How could a binder cover exposed hydrophobic side chains while also satisfying the backbone groups and charges around them? That was the problem posed by this site on a C40 family peptidase, where a loop bearing leucine and isoleucine lay among acidic and basic residues.

The target sequence was: MERFIGIPYVPHGRGYDGADCWGVLYLYYRDILGILVPTYVAEMEVRRFDRRDIGPLMRAERDRDWVQVETPAIGDCVLMRAGRHDSHVGVFLGGGRMLHSEGPHPSQIERMADVRWRDRITGFYRTIHVDSPKRDAPDHRAERDGGRLSAPLSSS

The starting nanobody was: EVQLVESGGGLVQPGRSLTLSCAASGFTVSSYMMGWYRQAPGKQRELVAAISRHYIDYADSVKGRFTISRDNAKNSIYLQMNSLRPEDTALYYCARGARYGGSLSDWVWGQGTQVTVSS

The predicted pose of the binder on its target:
């Protein structure tokens, strides 16, 4: 956990030398949970930070990656509003705590019940990419526009 | 018993290629994120490549040169390493990630296979 505290905030960053809110979640999923989720680099690229809306990605029915849950479990995504949009995310750590990075601030662990966050939380989401093998629906995804970090599996 | 066994490491000249193999037993590789990690002397272990059911990720330093793949019939993953450089010298580990709700203690690691790139 220590390496997840103080990661510098960098828009669209996906590494320990710099990450945005999704980048911190991506690194936690990959390096703690051992789970690959979409990078969403192309989908989250916007001209202005205040117009980023993550909600449609979480609620998408086509190419679904997430399912909304009422009670979070460790590793679930915490979706938060900034103004009119669901523009921020964190990772639920249990005990009412979340790991997150809201620019320009480096990553940190904070309590969801704190007044700064409590009324901004709009939902909890769980990735489908951890389902059991019995859910072997054909869901190889198209290559992402912004890079190859979440490319479809190749045959070998 | 859950096991990962790496093979294919060796001493090679810069610019050459190697293929690493990882045979898994006790679980199905397609049910987990599988990955290759490496550790050079005096450095921290770092991701090289990871493969899940739907996604692949590479370290920036190996993109375009290395390819991870999975063979479900042989319950194995591979790392094709092309255009090898001296900085690729490391002990390479095969790893299985935890499932959702797991932790670092639920990861499974192989013993590692040494790759040495020198003239």
């Amino acid at each position: 956990m220590e390496r997840f505290i103080g990661i510098p905030y960098v828009p669209h960053g996906r590494g320990y030398d710099g990450a945005d809110c999704w980048g911190v979640l991506y690194l936690y999923y990959r390096d703690i949970l051992g789970i690959l989720v979409p990078t969403y680099v192309a989908e989250m690229e916007v001209r202005r930070f205040d117009r980023r809306d993550i909600g449609p990605l979480m609620r998408a029915e086509r190419d679904r990656d997430w399912v909304q849950v009422e009670t979070p479990a460790i590793g679930d995504c915490v979706l938060m509003r900034a103004g009119r949009h669901d523009s921020h995310v964190g990772v639920f750590l249990g005990g009412g705590r979340m790991l997150h990075s809201e620019g320009p601030h480096p990553s940190q662990i904070e309590r969801m019940a704190d007044v700064r966050w409590r009324d901004r939380i709009t939902g909890f989401y769980r990735t489908i990419h951890v389902d059991s093998p019995k859910r072997d629906a054909p869901d190889h995804r198209a290559e992402r526009d912004g890079g190859r970090l979440s490319a479809p599996l190749s045959s070998s | 018993e859950v096991q990962l066994v790496e093979s294919g490491g060796g001493l090679v000249q810069p610019g050459r290629s190697l293929t690493l193999s990882c045979a898994a037993s006790g679980f199905t590789v397609s049910s987990y994120m599988m990955g290759w990690y490496r550790q050079a002397p005096g450095k921290q272990r770092e991701l090289v490549a990871a493969i899940s059911r739907h996604y692949i990720d590479y370290a920036d330093s190996v993109k375009g040169r290395f390819t991870i793949s999975r063979d479900n019939a042989k319950n194995s993953i591979y790392l094709q390493m092309n255009s090898l450089r001296p900085e690729d010298t490391a002990l390479y580990y095969c790893a299985r990630g935890a499932r959702y709700g797991g932790s670092l203690s639920d990861w499974v690691w192989g013993q590692g296979t040494q790759v040495t790139v020198s003239s």

Every structure here was computed, and every verdict on binding was a prediction from a modeled interface, not a measurement. Numbering ran sequentially along each chain, without an antibody scheme.

At the start, binder M33 in CDR1 lay against target loop G34, I35 and L36, CDR2 gathered around that leucine, and CDR3 reached the neighboring helix and strands. Each trial was compared with the parent sequence, the best design so far, and only predicted improvements were carried forward.

In the first trial, the W107Y change seemed to hurt predicted binding badly. This CDR3 tryptophan had rested against target D31, I32 and G34 and hydrogen-bonded to the I32 backbone. The variant could not be placed reliably, suggesting that tyrosine could not reproduce the indole's breadth and bonding geometry.

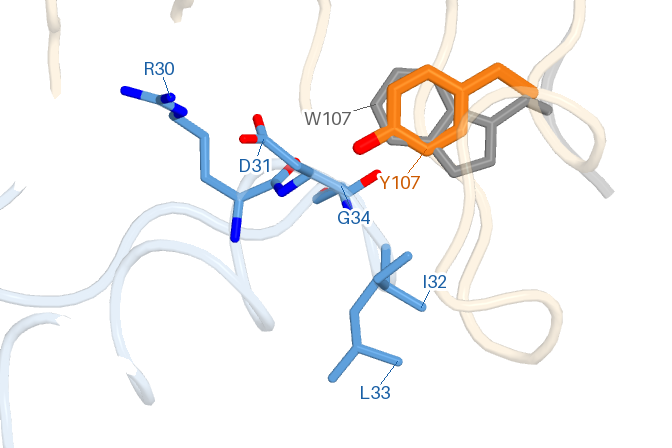
W107Y is overlaid on the parent pose near target D31, I32 and G34, with the old side chain gray, the new one orange and target residues blue. Each close-up shows one of several predicted models, with close polar atoms joined by dashes; only those that persist from model to model count as bonds in the text.

For M33L, the prediction amounted to a setback. Leucine still touched target G34, I35 and L36, but the binder shifted, separating its A50 from target L36 and its W107 from target G34. A branched chain perhaps fitted the loop less comfortably than flexible methionine.

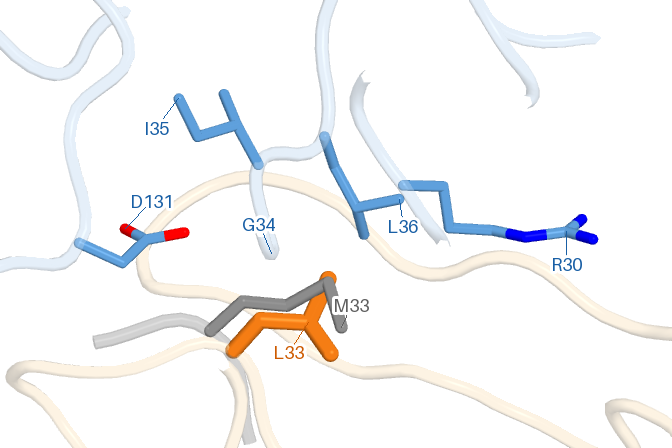
M33L is shown with target G34, I35 and L36.

Within the binder, M33W sharply decreased predicted affinity. No dependable pose emerged, so one could only infer that a rigid indole was too bulky where methionine had met the target loop.

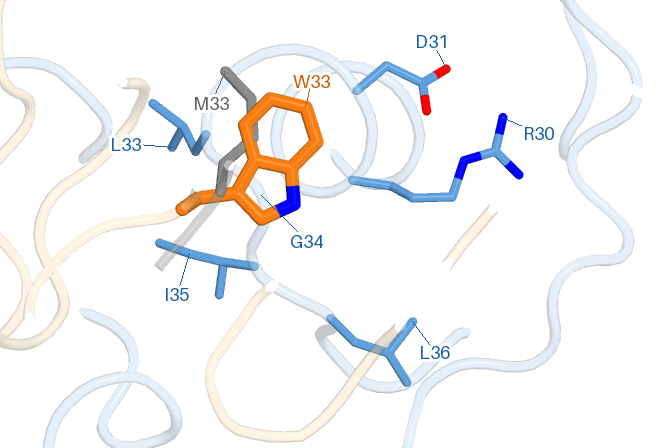
M33W appears beside target R30, G34, I35 and L36.

If G97K+Y100H was made, the binder was expected to bind far worse. In CDR3, G97 had only grazed target L33 and G34, whereas Y100 had nestled among target I35, G75, D76, R126, T127 and V130, hydrogen-bonding to G75 and D76. The variant lacked a reliable pose, and either substitution could have been responsible.

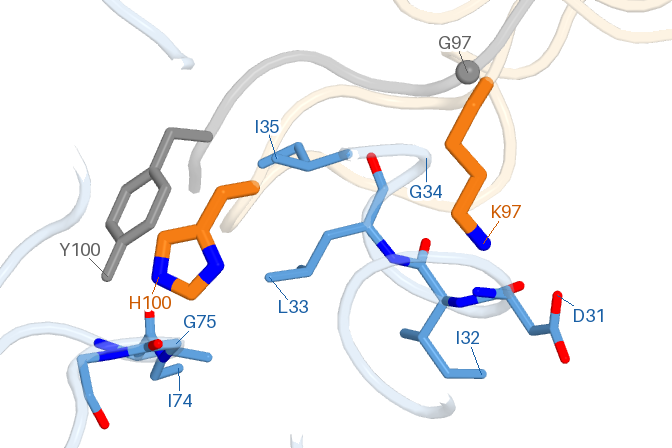
G97K+Y100H is overlaid on the parent pose near target L33, G34, G75 and D76.

The S52Q variant probably bound more strongly, according to the model. Serine in CDR2 had simply touched target L36, while the longer glutamine also hydrogen-bonded to its backbone. That bond plausibly outweighed the contacts that binder H54 and Y55 lost with target H129 as the pose moved. This became the parent sequence.

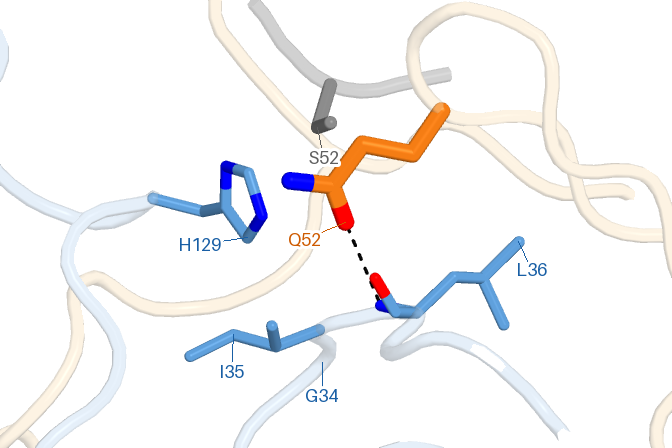
S52Q is shown with target I35, L36 and H129.

The A50V+G97H change seemed to hurt modeled binding greatly. Valine kept CDR2's contact with target L36, and histidine reached target R30 and its backbone. However, the binder shifted and its D57 lost a salt bridge to that arginine, so the added bulk may have displaced a more valuable interaction.

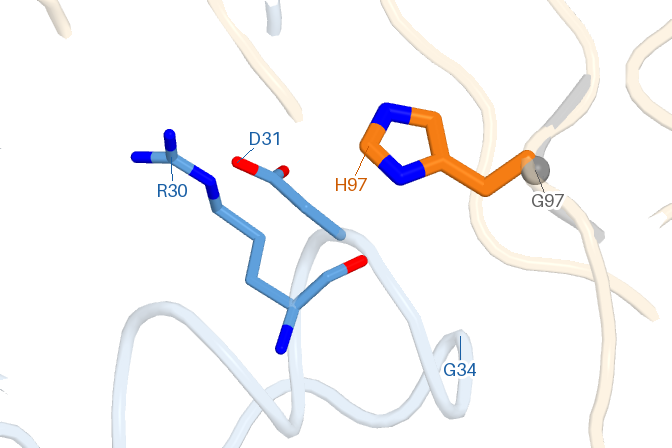
G97H appears near target R30, D31 and G34, with the parent overlaid on the new pose.

The computed verdict on Q52Y+Y100H+W107Y was a major setback. It replaced the side chains bonding to the backbones of target L36 and I32, along with binder Y100, which by then only brushed target V130. No trustworthy pose remained to apportion blame, although W107Y had already fared badly alone.

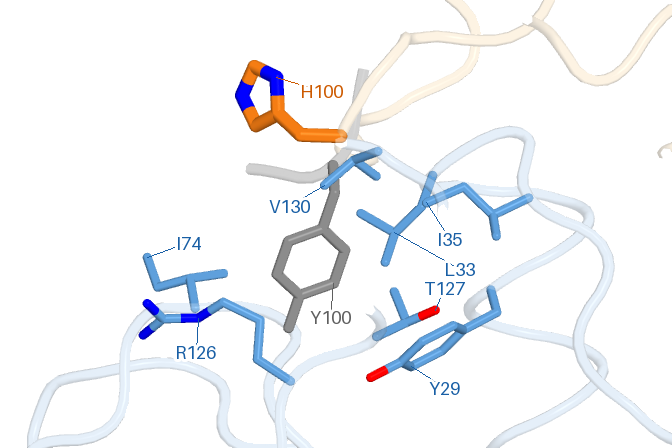
Y100H is overlaid on the parent pose near target R126, T127 and V130.

Introducing M33L+A50F+Y55V greatly decreased the binder's predicted affinity. All three new side chains touched target L36, and the leucine and phenylalanine also reached target R30. That arginine, possibly crowded, lost binder partners L47 and D57, while binder W107 lost its hydrogen bond to target I32.

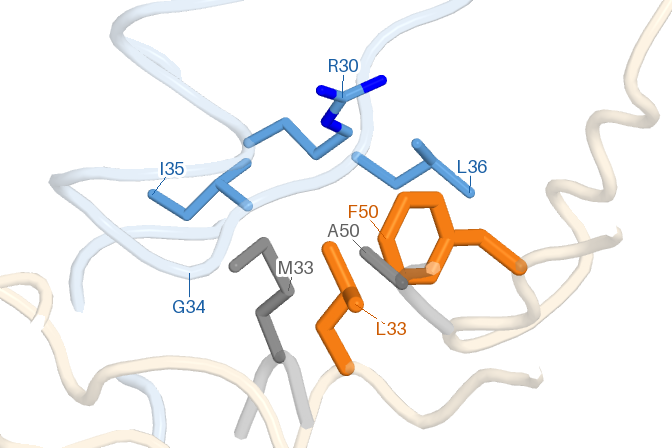
M33L+A50F is shown with target R30, G34, I35 and L36.

With M33V, the binder was expected to bind far worse. It could not be positioned convincingly, and short, branched valine presumably failed to span target G34 to L36. Together with leucine and tryptophan, it suggested that methionine's shape mattered beyond its hydrophobicity.

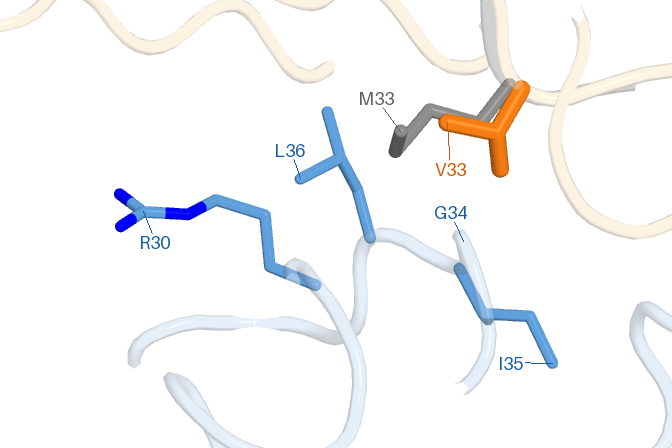
M33V is overlaid on the parent pose beside target G34, I35 and L36.

The A50V+D57L+Y100T variant probably bound less strongly, the model indicated. Valine still met target L36, and threonine found no lasting partner. Leucine could make neither the aspartate's hydrogen bond to target Y26 nor its salt bridge to target R30, a likely cost, though one never tested alone.

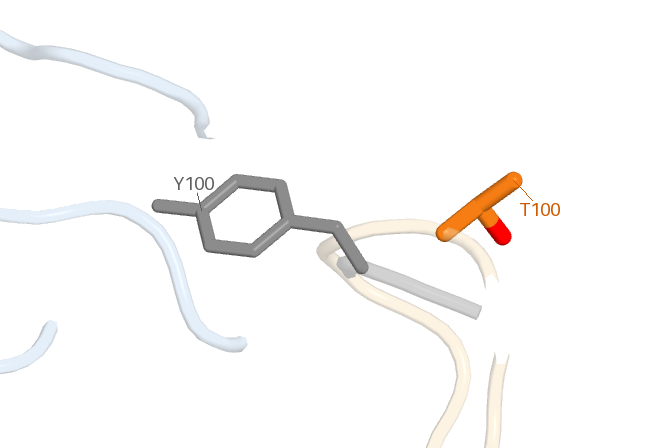
Y100T is shown with the parent overlaid on the new pose and no target residue close enough to draw.

The M33L+R53K+H54R change seemed to hurt predicted binding severely. In CDR2, lysine and arginine formed new salt bridges to target D131 and D65, respectively, yet binder A50 left target L36, as it had with M33L alone. The contacts did not explain so large a decline.

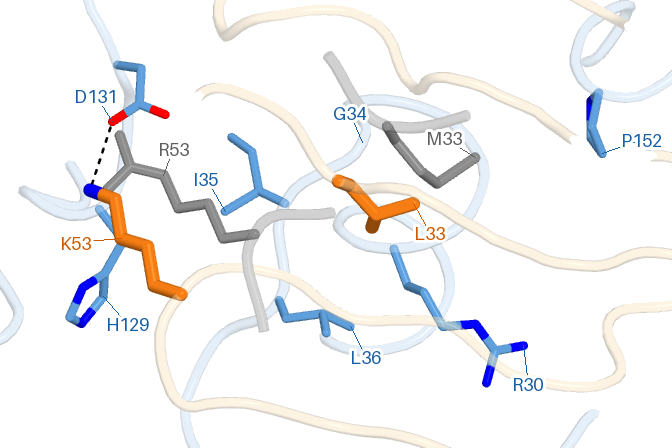
M33L+R53K appears with target G34, L36, H129 and D131.

For R53S+G97A, the prediction was a large setback. The arginine had only skimmed target H129, and the glycine target G34, so those contacts hardly explained the absence of a reliable pose. Every trial replacing binder G97 fared badly, hinting at tight space or special backbone geometry, but none isolated it.

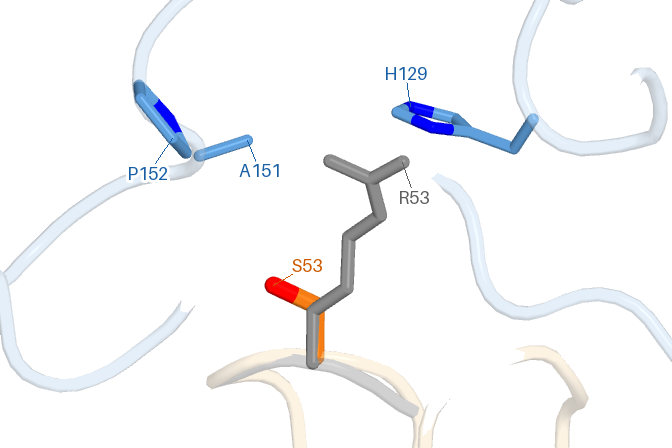
R53S is overlaid on the parent pose near target H129, A151 and P152.

Within the binder, M33L+Q52Y+L104R decreased computed affinity. Tyrosine lay against target I35 and L36 but gave up glutamine's backbone hydrogen bond, and the CDR3 arginine scarcely reached target I32. Binder A50 again left target L36, so M33L may have shared the blame with the missing bond.

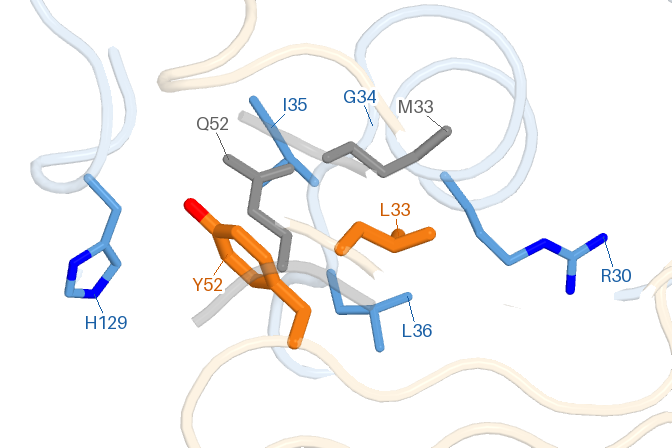
M33L+Q52Y is shown with target G34, I35 and L36.

If H54Y+Y100N was made, the binder was expected to bind about equally well. Neither position had much contact in the parent sequence, and the replacements only brushed the target, at H140 and at H129 and V130, respectively. Binder R53 gained a salt bridge to target D65, without evident net benefit.

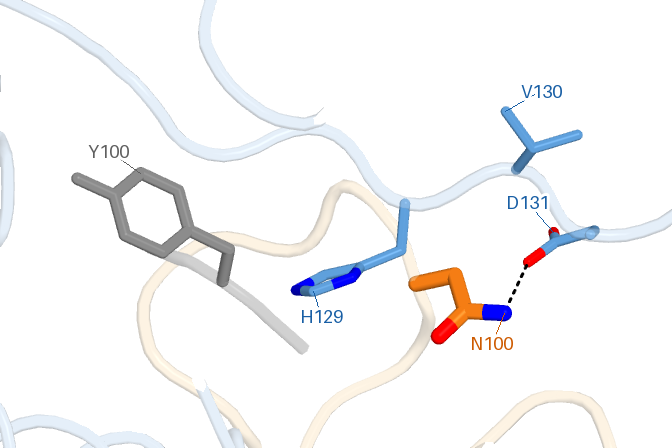
Y100N appears near target H129, V130 and D131, with the parent overlaid on the new pose.

The Q52E+H54R+Y55N variant probably bound more strongly, by the model's estimate. Glutamate kept the hydrogen bond to the target L36 backbone, and asparagine added another while touching target P38. Where histidine had lacked a steady partner, arginine met target D63 and formed a salt bridge with D65. Charge matching plausibly helped, though no substitution could be credited alone, and all three entered the parent sequence.

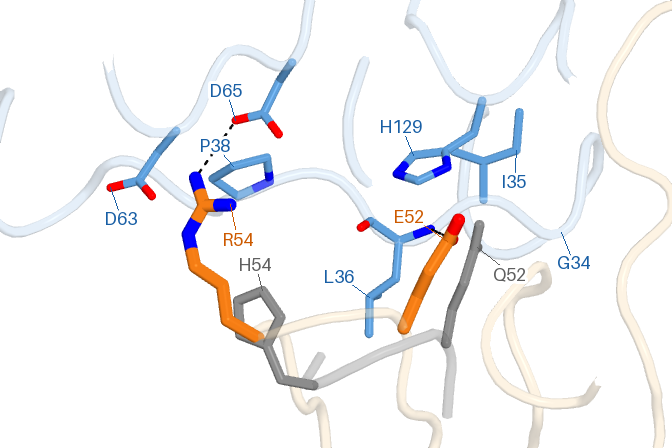
Q52E+H54R is shown with target L36, D63 and D65.

The L104I+D106G change seemed to hurt predicted binding badly. In CDR3, L104 had leaned on target I32, while D106 had held no consistent contact. The variant had no credible pose, perhaps because altered branching or glycine's flexibility unsettled the loop beside binder W107.

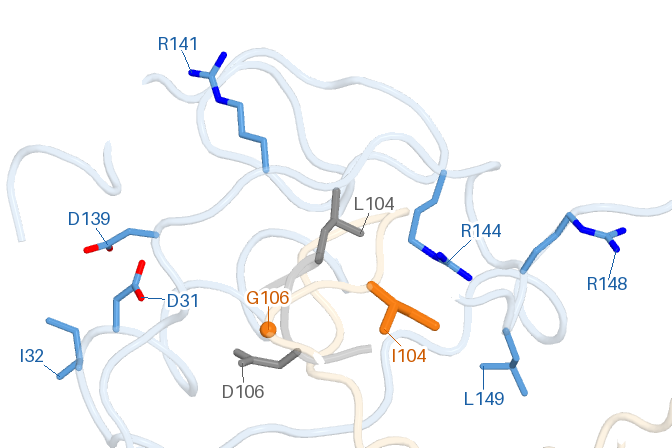
L104I+D106G appears with target D31, I32 and R141.

The computed result for M33L+R99P was a setback. R99 in CDR3 had hydrogen-bonded to the backbones of target L33 and H129. Proline, which lacks an amide hydrogen, kept neither bond, and neighboring A98 lost its own to target L33. New contacts elsewhere apparently did not compensate, though M33L had also been unfavorable alone.

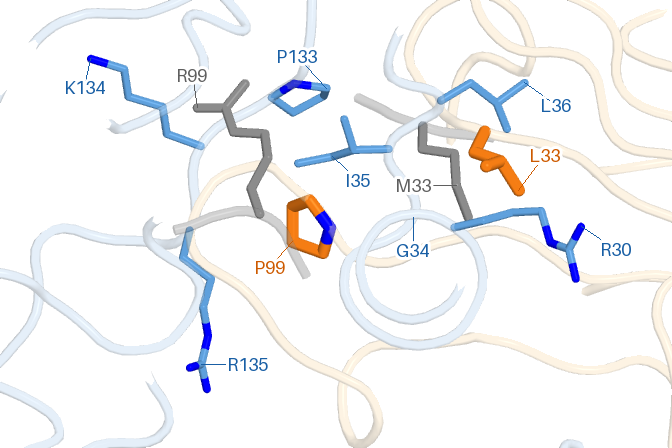
M33L+R99P is shown with target G34, L36, P133 and R135.

Within the binder, N55Y+R99G increased predicted affinity. Tyrosine traded asparagine's backbone bond for a hydrogen bond to target D65 while still covering target L36 and P38. Glycine lost the bond to target H129 but kept the main-chain pairing with target L33, and binder A50 returned to target L36. Either substitution might have driven the gain, and both were kept.

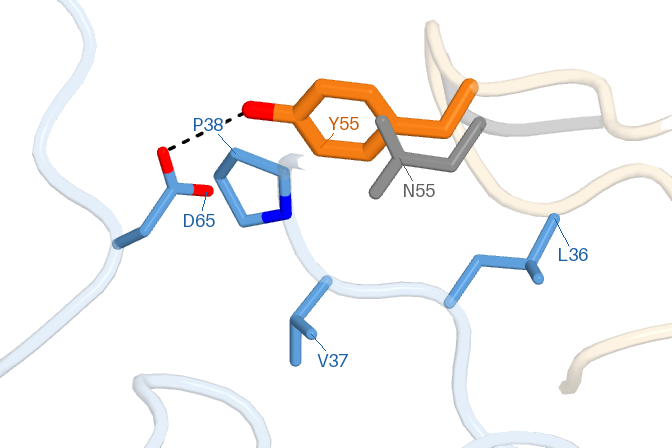
N55Y appears with target L36, V37, P38 and D65.

That variant was the best overall. It differed from the start by S52E+H54R+R99G and was predicted to bind far better, with a confidently modeled interface.

Its sequence was: EVQLVESGGGLVQPGRSLTLSCAASGFTVSSYMMGWYRQAPGKQRELVAAIERRYIDYADSVKGRFTISRDNAKNSIYLQMNSLRPEDTALYYCARGAGYGGSLSDWVWGQGTQVTVSS

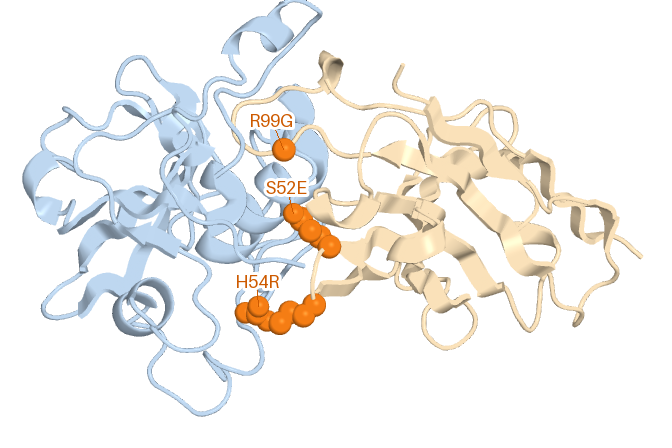
The final complex shows the target in pale blue, the binder in pale orange and side chains differing from the start as orange spheres.

What, then, did this target want? The predictions favored a close fit around target G34 to L36, using flexible methionine at binder position 33, small alanine at 50, and glutamine or glutamate at 52 to reach the backbone. Around that center, they favored complementary polar groups, with binder D57 meeting target Y26 and R30, and binder R53, R54 and Y55 meeting target D65.

In CDR3, they favored tryptophan at 107 against the target helix and a backbone at 98 and 99 free to pair with target L33. Binder Y100 ended up against target D76 and R126, although its role varied with the pose. The predictions argued against branched or bulky replacements for binder M33 and against tyrosine at 107. More tentatively, since the evidence came from combinations, they disfavored enlarging binder G97, removing the D57 charge, placing proline at 99, or disturbing L104 and D106.